# Designing a minibinder for a strand edge on a plant CNH domain

How does a small protein grip a surface that is part grease, part charge and part bare backbone? This site on a CNH domain-containing protein from flowering plants (Mesangiospermae) mixes all three, with nonpolar side chains to cover, charged neighbors to accommodate and a strand edge open to hydrogen bonding.

Target sequence: MVHSAYDSFELLTDSPSKIESIESYGSKILLGCSDGSLRIYAPSQPPPLSQPDELRKEPYALERCVSGFAKKPLISMQVVESRELLLSLSESIALHRLPNFEAVAVITKAKGAHVFCWDEERGFLCFARQKRVCIFRHEGNSFL

Starting minibinder: MSKRELRRFMEEALRLAEEALASRGLSLPPKFDIVAEREGGKFRIYIYSDKNVFEFEAEEEEEQ

Folding the sequences together gives this model.
Amino acid sequence: MVHSAYDSFELLTDSPSKIESIESYGSKILLGCSDGSLRIYAPSQPPPLSQPDELRKEPYALERCVSGFAKKPLISMQVVESRELLLSLSESIALHRLPNFEAVAVITKAKGAHVFCWDEERGFLCFARQKRVCIFRHEGNSFL
Amino acid sequence: MSKRELRRFMEEALRLAEEALASRGLSLPPKFDIVAEREGGKFRIYIYSDKNVFEFEAEEEEEQ
Repeated sequence: MVHSAYDSFELLTDSPSKIESIESYGSKILLGCSDGSLRIYAPSQPPPLSQPDELRKEPYALERCVSGFAKKPLISMQVVESRELLLSLSESIALHRLPNFEAVAVITKAKGAHVFCWDEERGFLCFARQKRVCIFRHEGNSFL
Repeated sequence: MSKRELRRFMEEALRLAEEALASRGLSLPPKFDIVAEREGGKFRIYIYSDKNVFEFEAEEEEEQ
């Protein structure tokens, strides 16, 4: 059954910038912002598990804000848990190692892309720029 | 296009590319670039490798 639990509560009543992208990372929510910051939300104090009707309301709290994560808006993100990486699209696609969000690499051939995805099963990176879609497996992506 | 649409496109393009290569007794090389262009409900696919360039036309699954 598809549950209807979505972020109906106001996470950001006084956000420093517009939210551009959202990604899940385990129990956490990652928000990519138009000012290039990354905001990490985690569940605060989970309620007791014995109360089903009340247990469906699980508030989130800001755990960390990484200002200057990128210089341009973070328009798309993808967590690749099997490789402990976060791929993020701003001016180009950047790779950060999880869980500490340490910068690893930038994929310069994806500069100007407006959407991307990573295929974990085959190890392909795919992105769209203008009216073209590029799919590649490249030795330069050995971090993958 | 959305990320879901891109992923679906990628999977379709890869499937068609592998089928086209298999018909020639070939498979995707370890290093390759695929560029696909969308035109009128069809895709034109180019496969680049060290030794070969393959070009073929593919149709979307939602083609009537």

All structures and binding outcomes here come from prediction, not experiment. The binder has 64 residues, and every residue mentioned with a higher number belongs to the target.

At the start, the binder's first helix lies across target residues including Val115, Cys117, Phe124 and Cys126, while its first strand pairs with the backbone of Val133, Ile135 and Arg137. Each mutant is built from and compared with the reference, the best design so far.

## The strand and the helix beside it

Glutamate in place of Pro29, with isoleucine in place of Ala36, is predicted to diminish binding. Loop position 29 only grazes Arg137 either way. Ile36 keeps the strand's backbone hydrogen bond to Val133 and adds packing against it, so the contacts do not explain the loss.

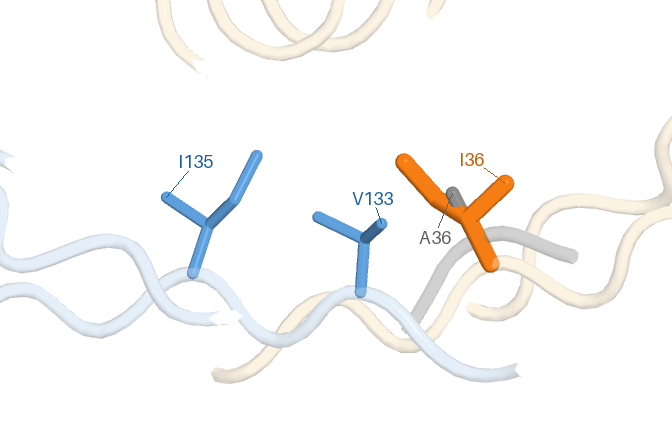
Isoleucine in place of Ala36, with the old side chain gray, the new one orange and target residues Val133 and Ile135 blue. Each close-up shows one of several predicted models, with close polar atoms joined by dashes; the description keeps to bonds found in a majority of the models.

The next mutant puts methionine in place of Lys3, valine in place of Leu6, tyrosine in place of Leu14 and leucine in place of Glu18, all on the helix. Predicted binding diminishes. Leu6 reaches across Val115, Phe116, Cys117, Cys126, Phe127 and Val133, whereas the shorter valine touches only Cys126, a plausible source of the loss. Met3 meets Cys117 but gives up lysine's hydrogen bonds to Ser76 and Met77. Tyr14 adds contact with Arg122, and position 18 stays clear of the target.

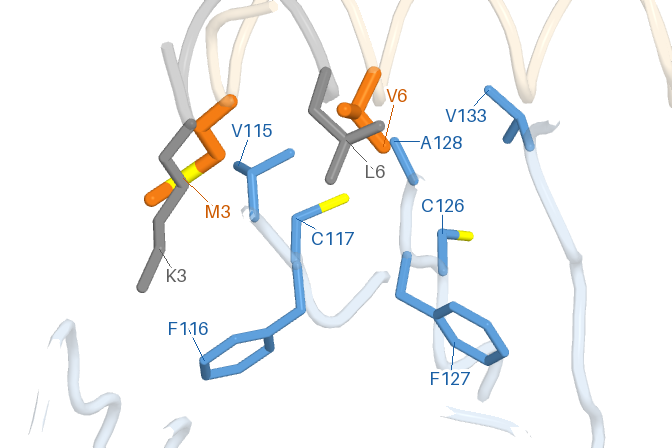
Valine in place of Leu6 and methionine in place of Lys3, near the target's Val115, Cys117, Cys126 and Val133.

Leucine in place of Pro29 and arginine in place of Glu37 are together predicted to diminish binding. Glu37 forms a salt bridge from the strand to Arg132, and arginine there sets two positive charges side by side. Leu29 gains contact with Phe124 and Arg137, but the binder's Phe32 loses its packing against both. Either change could be costly.

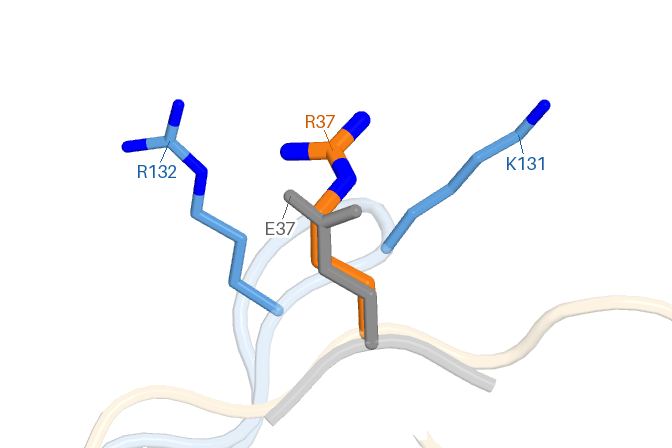
Arginine in place of Glu37, beside the target's Lys131 and Arg132.

## The patch around the target's Phe124 and Ile135

With lysine in place of Leu14, isoleucine in place of Pro30, leucine in place of Phe32 and arginine in place of Glu37, predicted binding diminishes sharply. The complex cannot be modelled reliably, so only the old contacts offer clues. Leu14 and Phe32 both rest against Phe124, where a charge and a smaller side chain may fit poorly, and Glu37 supplies the negative partner for Arg132.

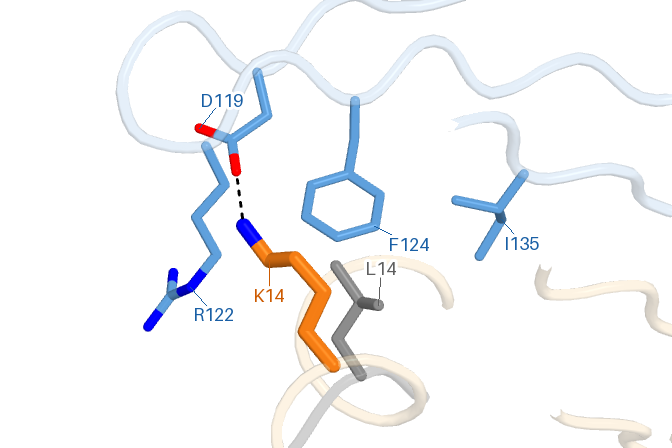
Lysine in place of Leu14, with target residues Asp119, Arg122, Phe124 and Ile135.

Asparagine in place of Ala13 plus glutamine in place of Phe32 is predicted to diminish binding greatly, again leaving the binder's placement uncertain. In the reference, Ala13 brushes Ile135 from the helix, and the Phe32 ring covers Phe124 and Arg137. Polar amides are probably expensive to bury in this oily area.

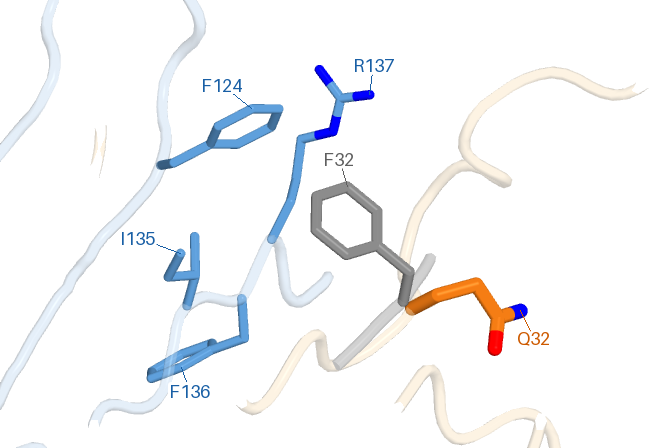
Glutamine in place of Phe32, laid onto the reference pose beside the target's Phe124, Ile135, Phe136 and Arg137.

Another mutant has glutamate in place of Met1, isoleucine in place of Phe9, phenylalanine in place of Met10 and isoleucine in place of Leu14. Binding is predicted to diminish steeply, and no dependable arrangement emerges. In the reference, Met1 touches Val115, Phe9 touches Val133 and Leu14 touches Phe124. The flexible Met10 lies among Asp119, Cys126 and Ile135, where a rigid ring might not fit, though its effect is not isolated.

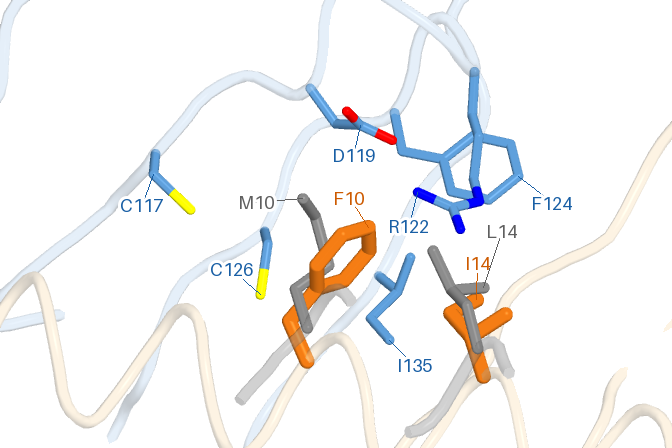
Phenylalanine in place of Met10 and isoleucine in place of Leu14, near the target's Asp119, Phe124, Cys126 and Ile135.

## Where the loop enters the strand

Proline in place of Ser27, arginine in place of Pro30, asparagine in place of Lys31 and methionine in place of Ile34 are together predicted to boost binding. Arg30 keeps the backbone hydrogen bond to Arg137 and adds contact with Glu139. Where Lys31 only skims Arg137, Asn31 hydrogen bonds to the backbone of Glu139. Met34 preserves both the packing and the backbone bond with Ile135, while position 27 remains off the interface.

Nearby, Phe32 now reaches Ile135, and Asp33 gains a hydrogen bond to His138. The benefit may come from extending the grip along the target's edge. All four mutations carry forward in the new reference.

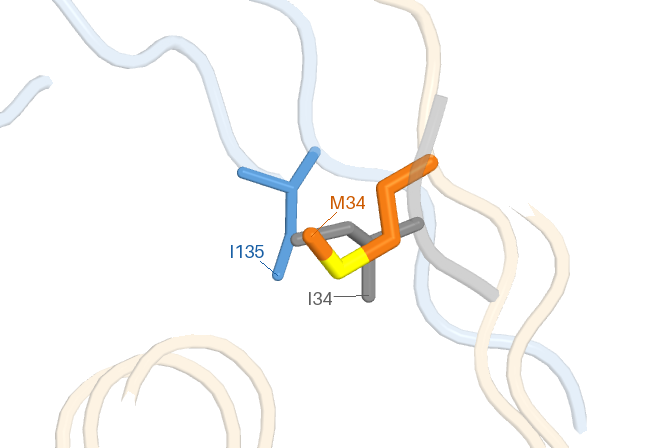
Methionine in place of Ile34, beside the target's Ile135.

Putting lysine back in place of Asn31, with valine in place of Met34, greatly diminishes predicted binding. Lys31 makes no lasting contact, and Arg30 lets go of both Arg137 and Glu139. Val34 retains the backbone bond and packing with Ile135. This points toward the loosened loop, although the smaller side chain at 34 may contribute.

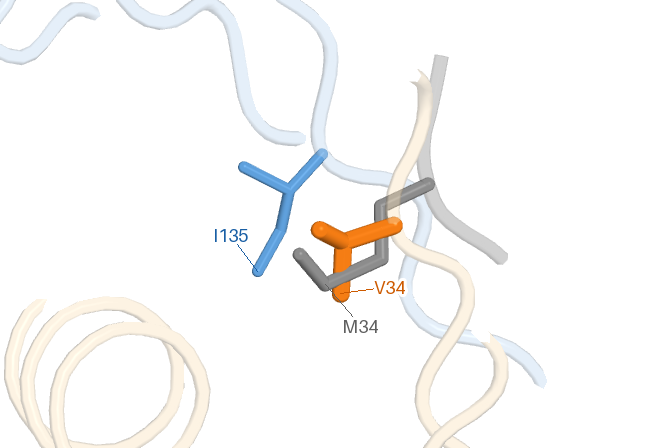
Valine in place of Met34, next to the target's Ile135.

Tyrosine in place of both Phe32 and Asp33 is predicted to diminish binding. Tyr32 keeps the strand pairing but no longer touches Phe124. Tyr33 lies against Lys109, Cys134 and Phe136, forfeiting aspartate's salt bridge to Lys109 and hydrogen bond to His138. The added aromatic surface apparently fails to repay these losses.

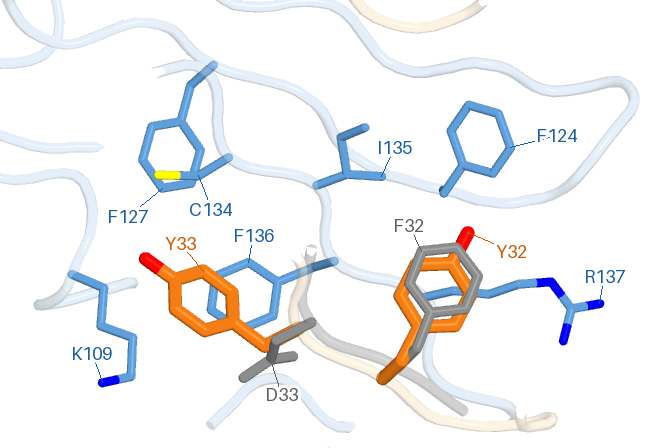
Tyrosine in place of Phe32 and Asp33, among the target's Lys109, Phe124, Cys134, Phe136 and Arg137.

With glycine in place of Glu11 and threonine in place of Met34, binding is predicted to diminish severely, and the model gives no trustworthy complex. Removing Glu11 should ease repulsion from Asp119, but glycine tends to destabilize helices. Threonine also offers Ile135 a shorter, more polar partner than methionine. Either could outweigh the electrostatic relief.

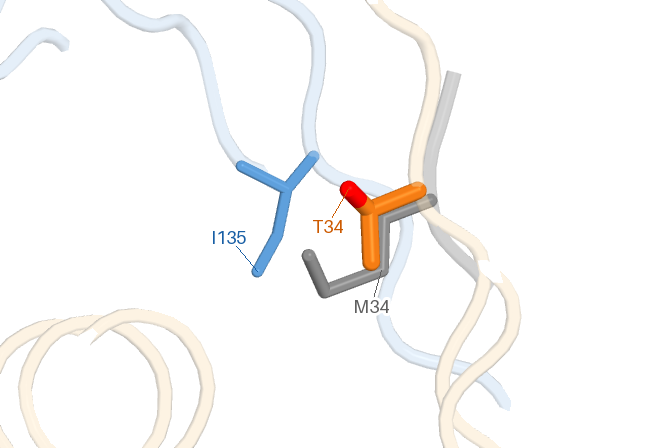
Threonine in place of Met34, alongside the target's Ile135.

Valine in place of Phe9 and serine in place of Asn31 leave predicted binding essentially unchanged, and the reference stays. Val9 still touches Val133 from the helix, and Ser31 still hydrogen bonds to the backbone of Glu139. Smaller residues seem able to do both jobs.

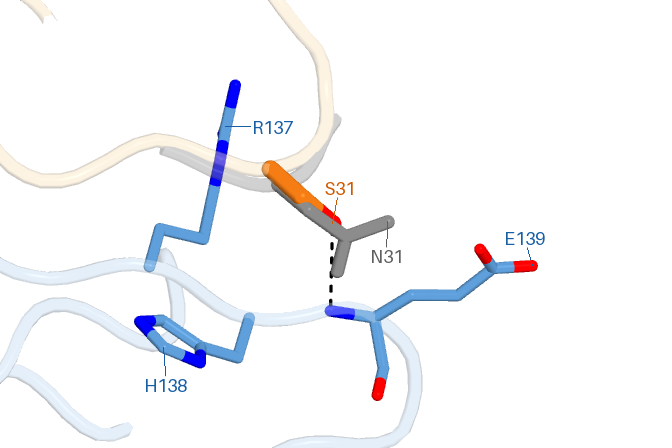
Serine in place of Asn31, with target residues Arg137, His138 and Glu139.

Combining methionine in place of Leu14, glutamate in place of Asn31, tryptophan in place of Phe32 and glutamate in place of Val35 strongly diminishes predicted binding. Glu31 loses the hydrogen bond to Glu139 and brings a like charge toward it. Trp32 keeps its packing partners but drops the backbone bond to Arg137, perhaps because its bulk shifts the strand. Met14 maintains contact with Phe124 and Ile135, and a new salt bridge from Glu35 to Arg132 does not rescue the combination.

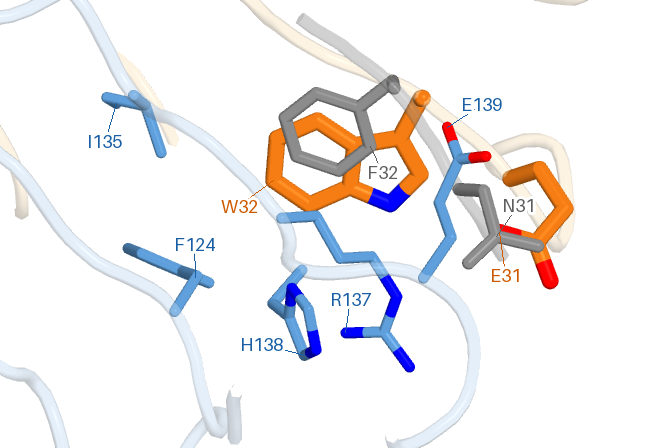
Tryptophan in place of Phe32 and glutamate in place of Asn31, near the target's Phe124, Ile135, Arg137 and Glu139.

## Side chains along the strand and helix

Asparagine in place of Met10, paired with serine in place of Asp33, is predicted to diminish binding by a wide margin. Asn10 still meets Cys126 and Ile135, but presents an amide to a nonpolar surface. Ser33 stays against Phe136 while losing the polar links to Lys109 and His138. Both residues remain in contact, so the likely problem is their chemistry.

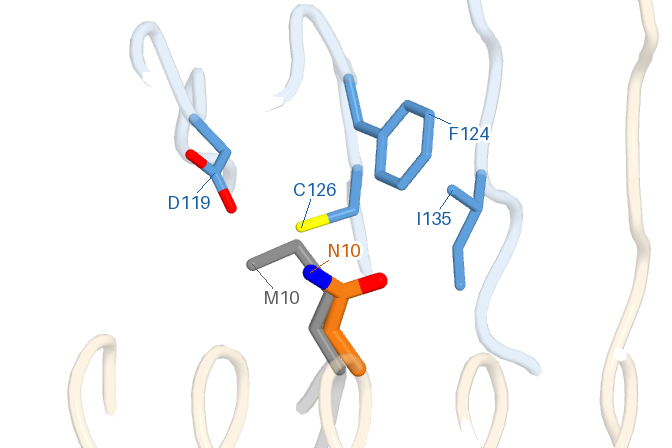
Asparagine in place of Met10, among the target's Asp119, Phe124, Cys126 and Ile135.

With isoleucine in place of Leu28 and methionine in place of Val35, predicted binding diminishes. Loop position 28 trades a glancing touch on Phe124 for one on Arg137, and position 35 leans on Arg132 as before. These contacts give no clear reason for the decline.

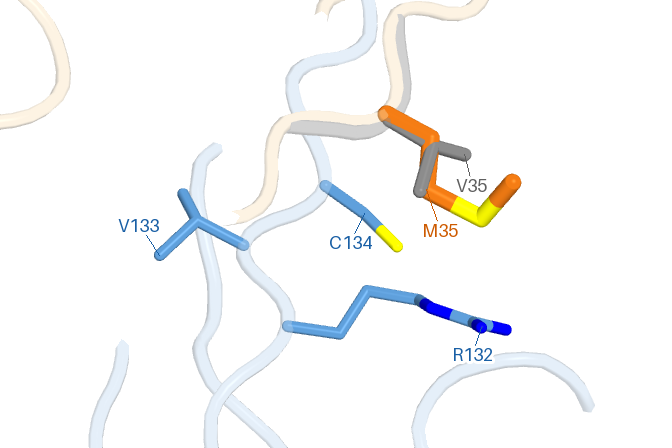
Methionine in place of Val35, beside the target's Arg132, Val133 and Cys134.

On the helix, leucine in place of Lys3 and valine in place of Leu14 are predicted to boost binding. Leu3 gives up the hydrogen bond to Ser76 and covers Val115 as well as Cys117. Val14 keeps contact with Phe124 and Ile135, while Met10 now reaches Phe124 and Met1 forms a backbone hydrogen bond to His114. The helix may sit more snugly on the nonpolar surface, though neither mutation can be credited alone. Both join the reference.

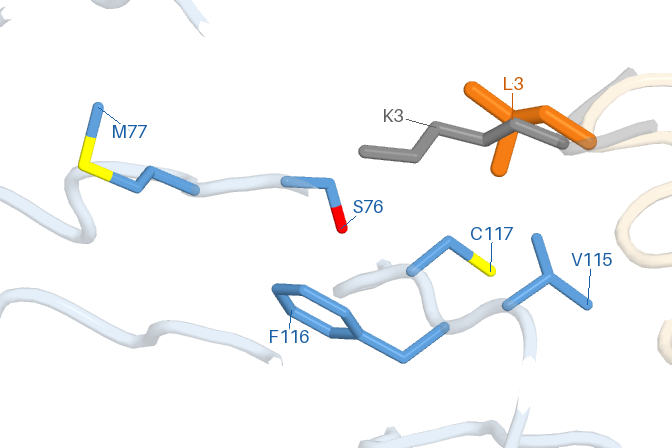
Leucine in place of Lys3, near the target's Ser76, Met77, Val115 and Cys117.

A mutant with isoleucine in place of Arg7, aspartate in place of Glu18, glutamine in place of Asn31 and threonine in place of Asp33 is predicted to diminish binding drastically. It has no reliable bound structure. In the reference, Arg7 rests on Cys117, Glu18 pairs with Arg122, Asn31 bonds to Glu139, and Asp33 links Lys109 and His138. Altering reach, shape and charge together may upset several of these interactions.

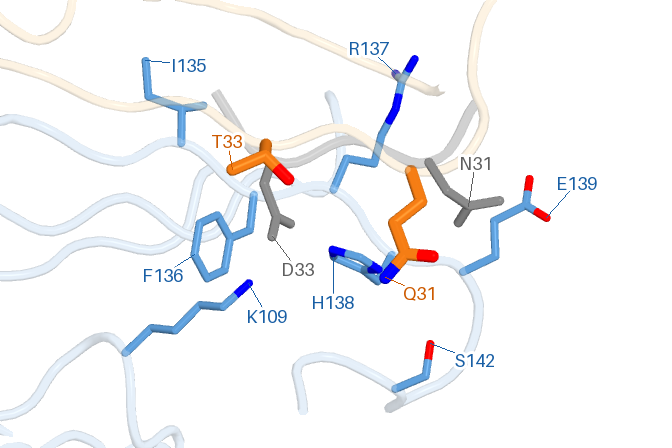
Threonine in place of Asp33 and glutamine in place of Asn31, laid onto the reference pose near the target's Lys109, Phe136, His138 and Glu139.

## The whole interface

The best design carries Leu3, Val14, Pro27, Arg30, Asn31 and Met34. Together they are predicted to boost binding greatly over the start, with a confidently modelled interface.

Final minibinder: MSLRELRRFMEEAVRLAEEALASRGLPLPRNFDMVAEREGGKFRIYIYSDKNVFEFEAEEEEEQ

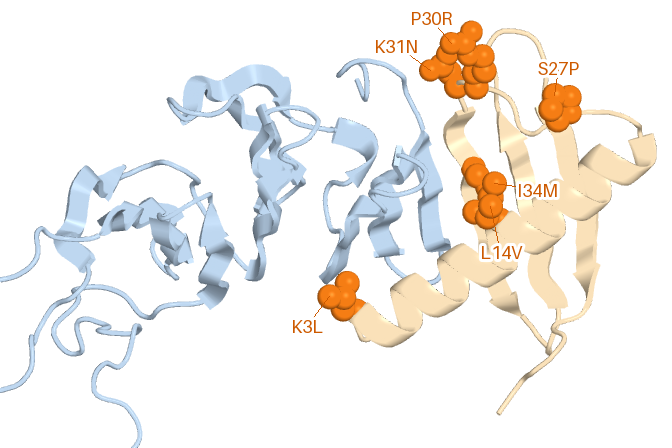
The final complex, with the target pale blue, the binder pale orange and side chains that differ from the start as orange spheres.

The predictions favor a nonpolar helix face, with Leu3 and Leu6 over the target's Val115 and Cys117, and Met10 and a compact Val14 over Phe124 and Ile135. Position 9 appears to accept a smaller hydrophobic residue. Beside the helix, they favor a strand paired through the backbone at positions 32, 34 and 36, with phenylalanine at 32 and methionine at 34 covering Ile135.

Around that core, the favored design matches charges: Asp33 with Lys109, Glu37 with Arg132, Glu18 with Arg122 and Arg30 with Glu139. Position 31 suits a small, neutral hydrogen bonding side chain such as asparagine or serine.

Because every mutant changes several residues, the warnings are inferences. The predictions argue against shrinking Leu6, putting polar residues at 10, 14, 32 or 34, enlarging the ring at 32, charging position 31, and giving up the acids at 33 and 37.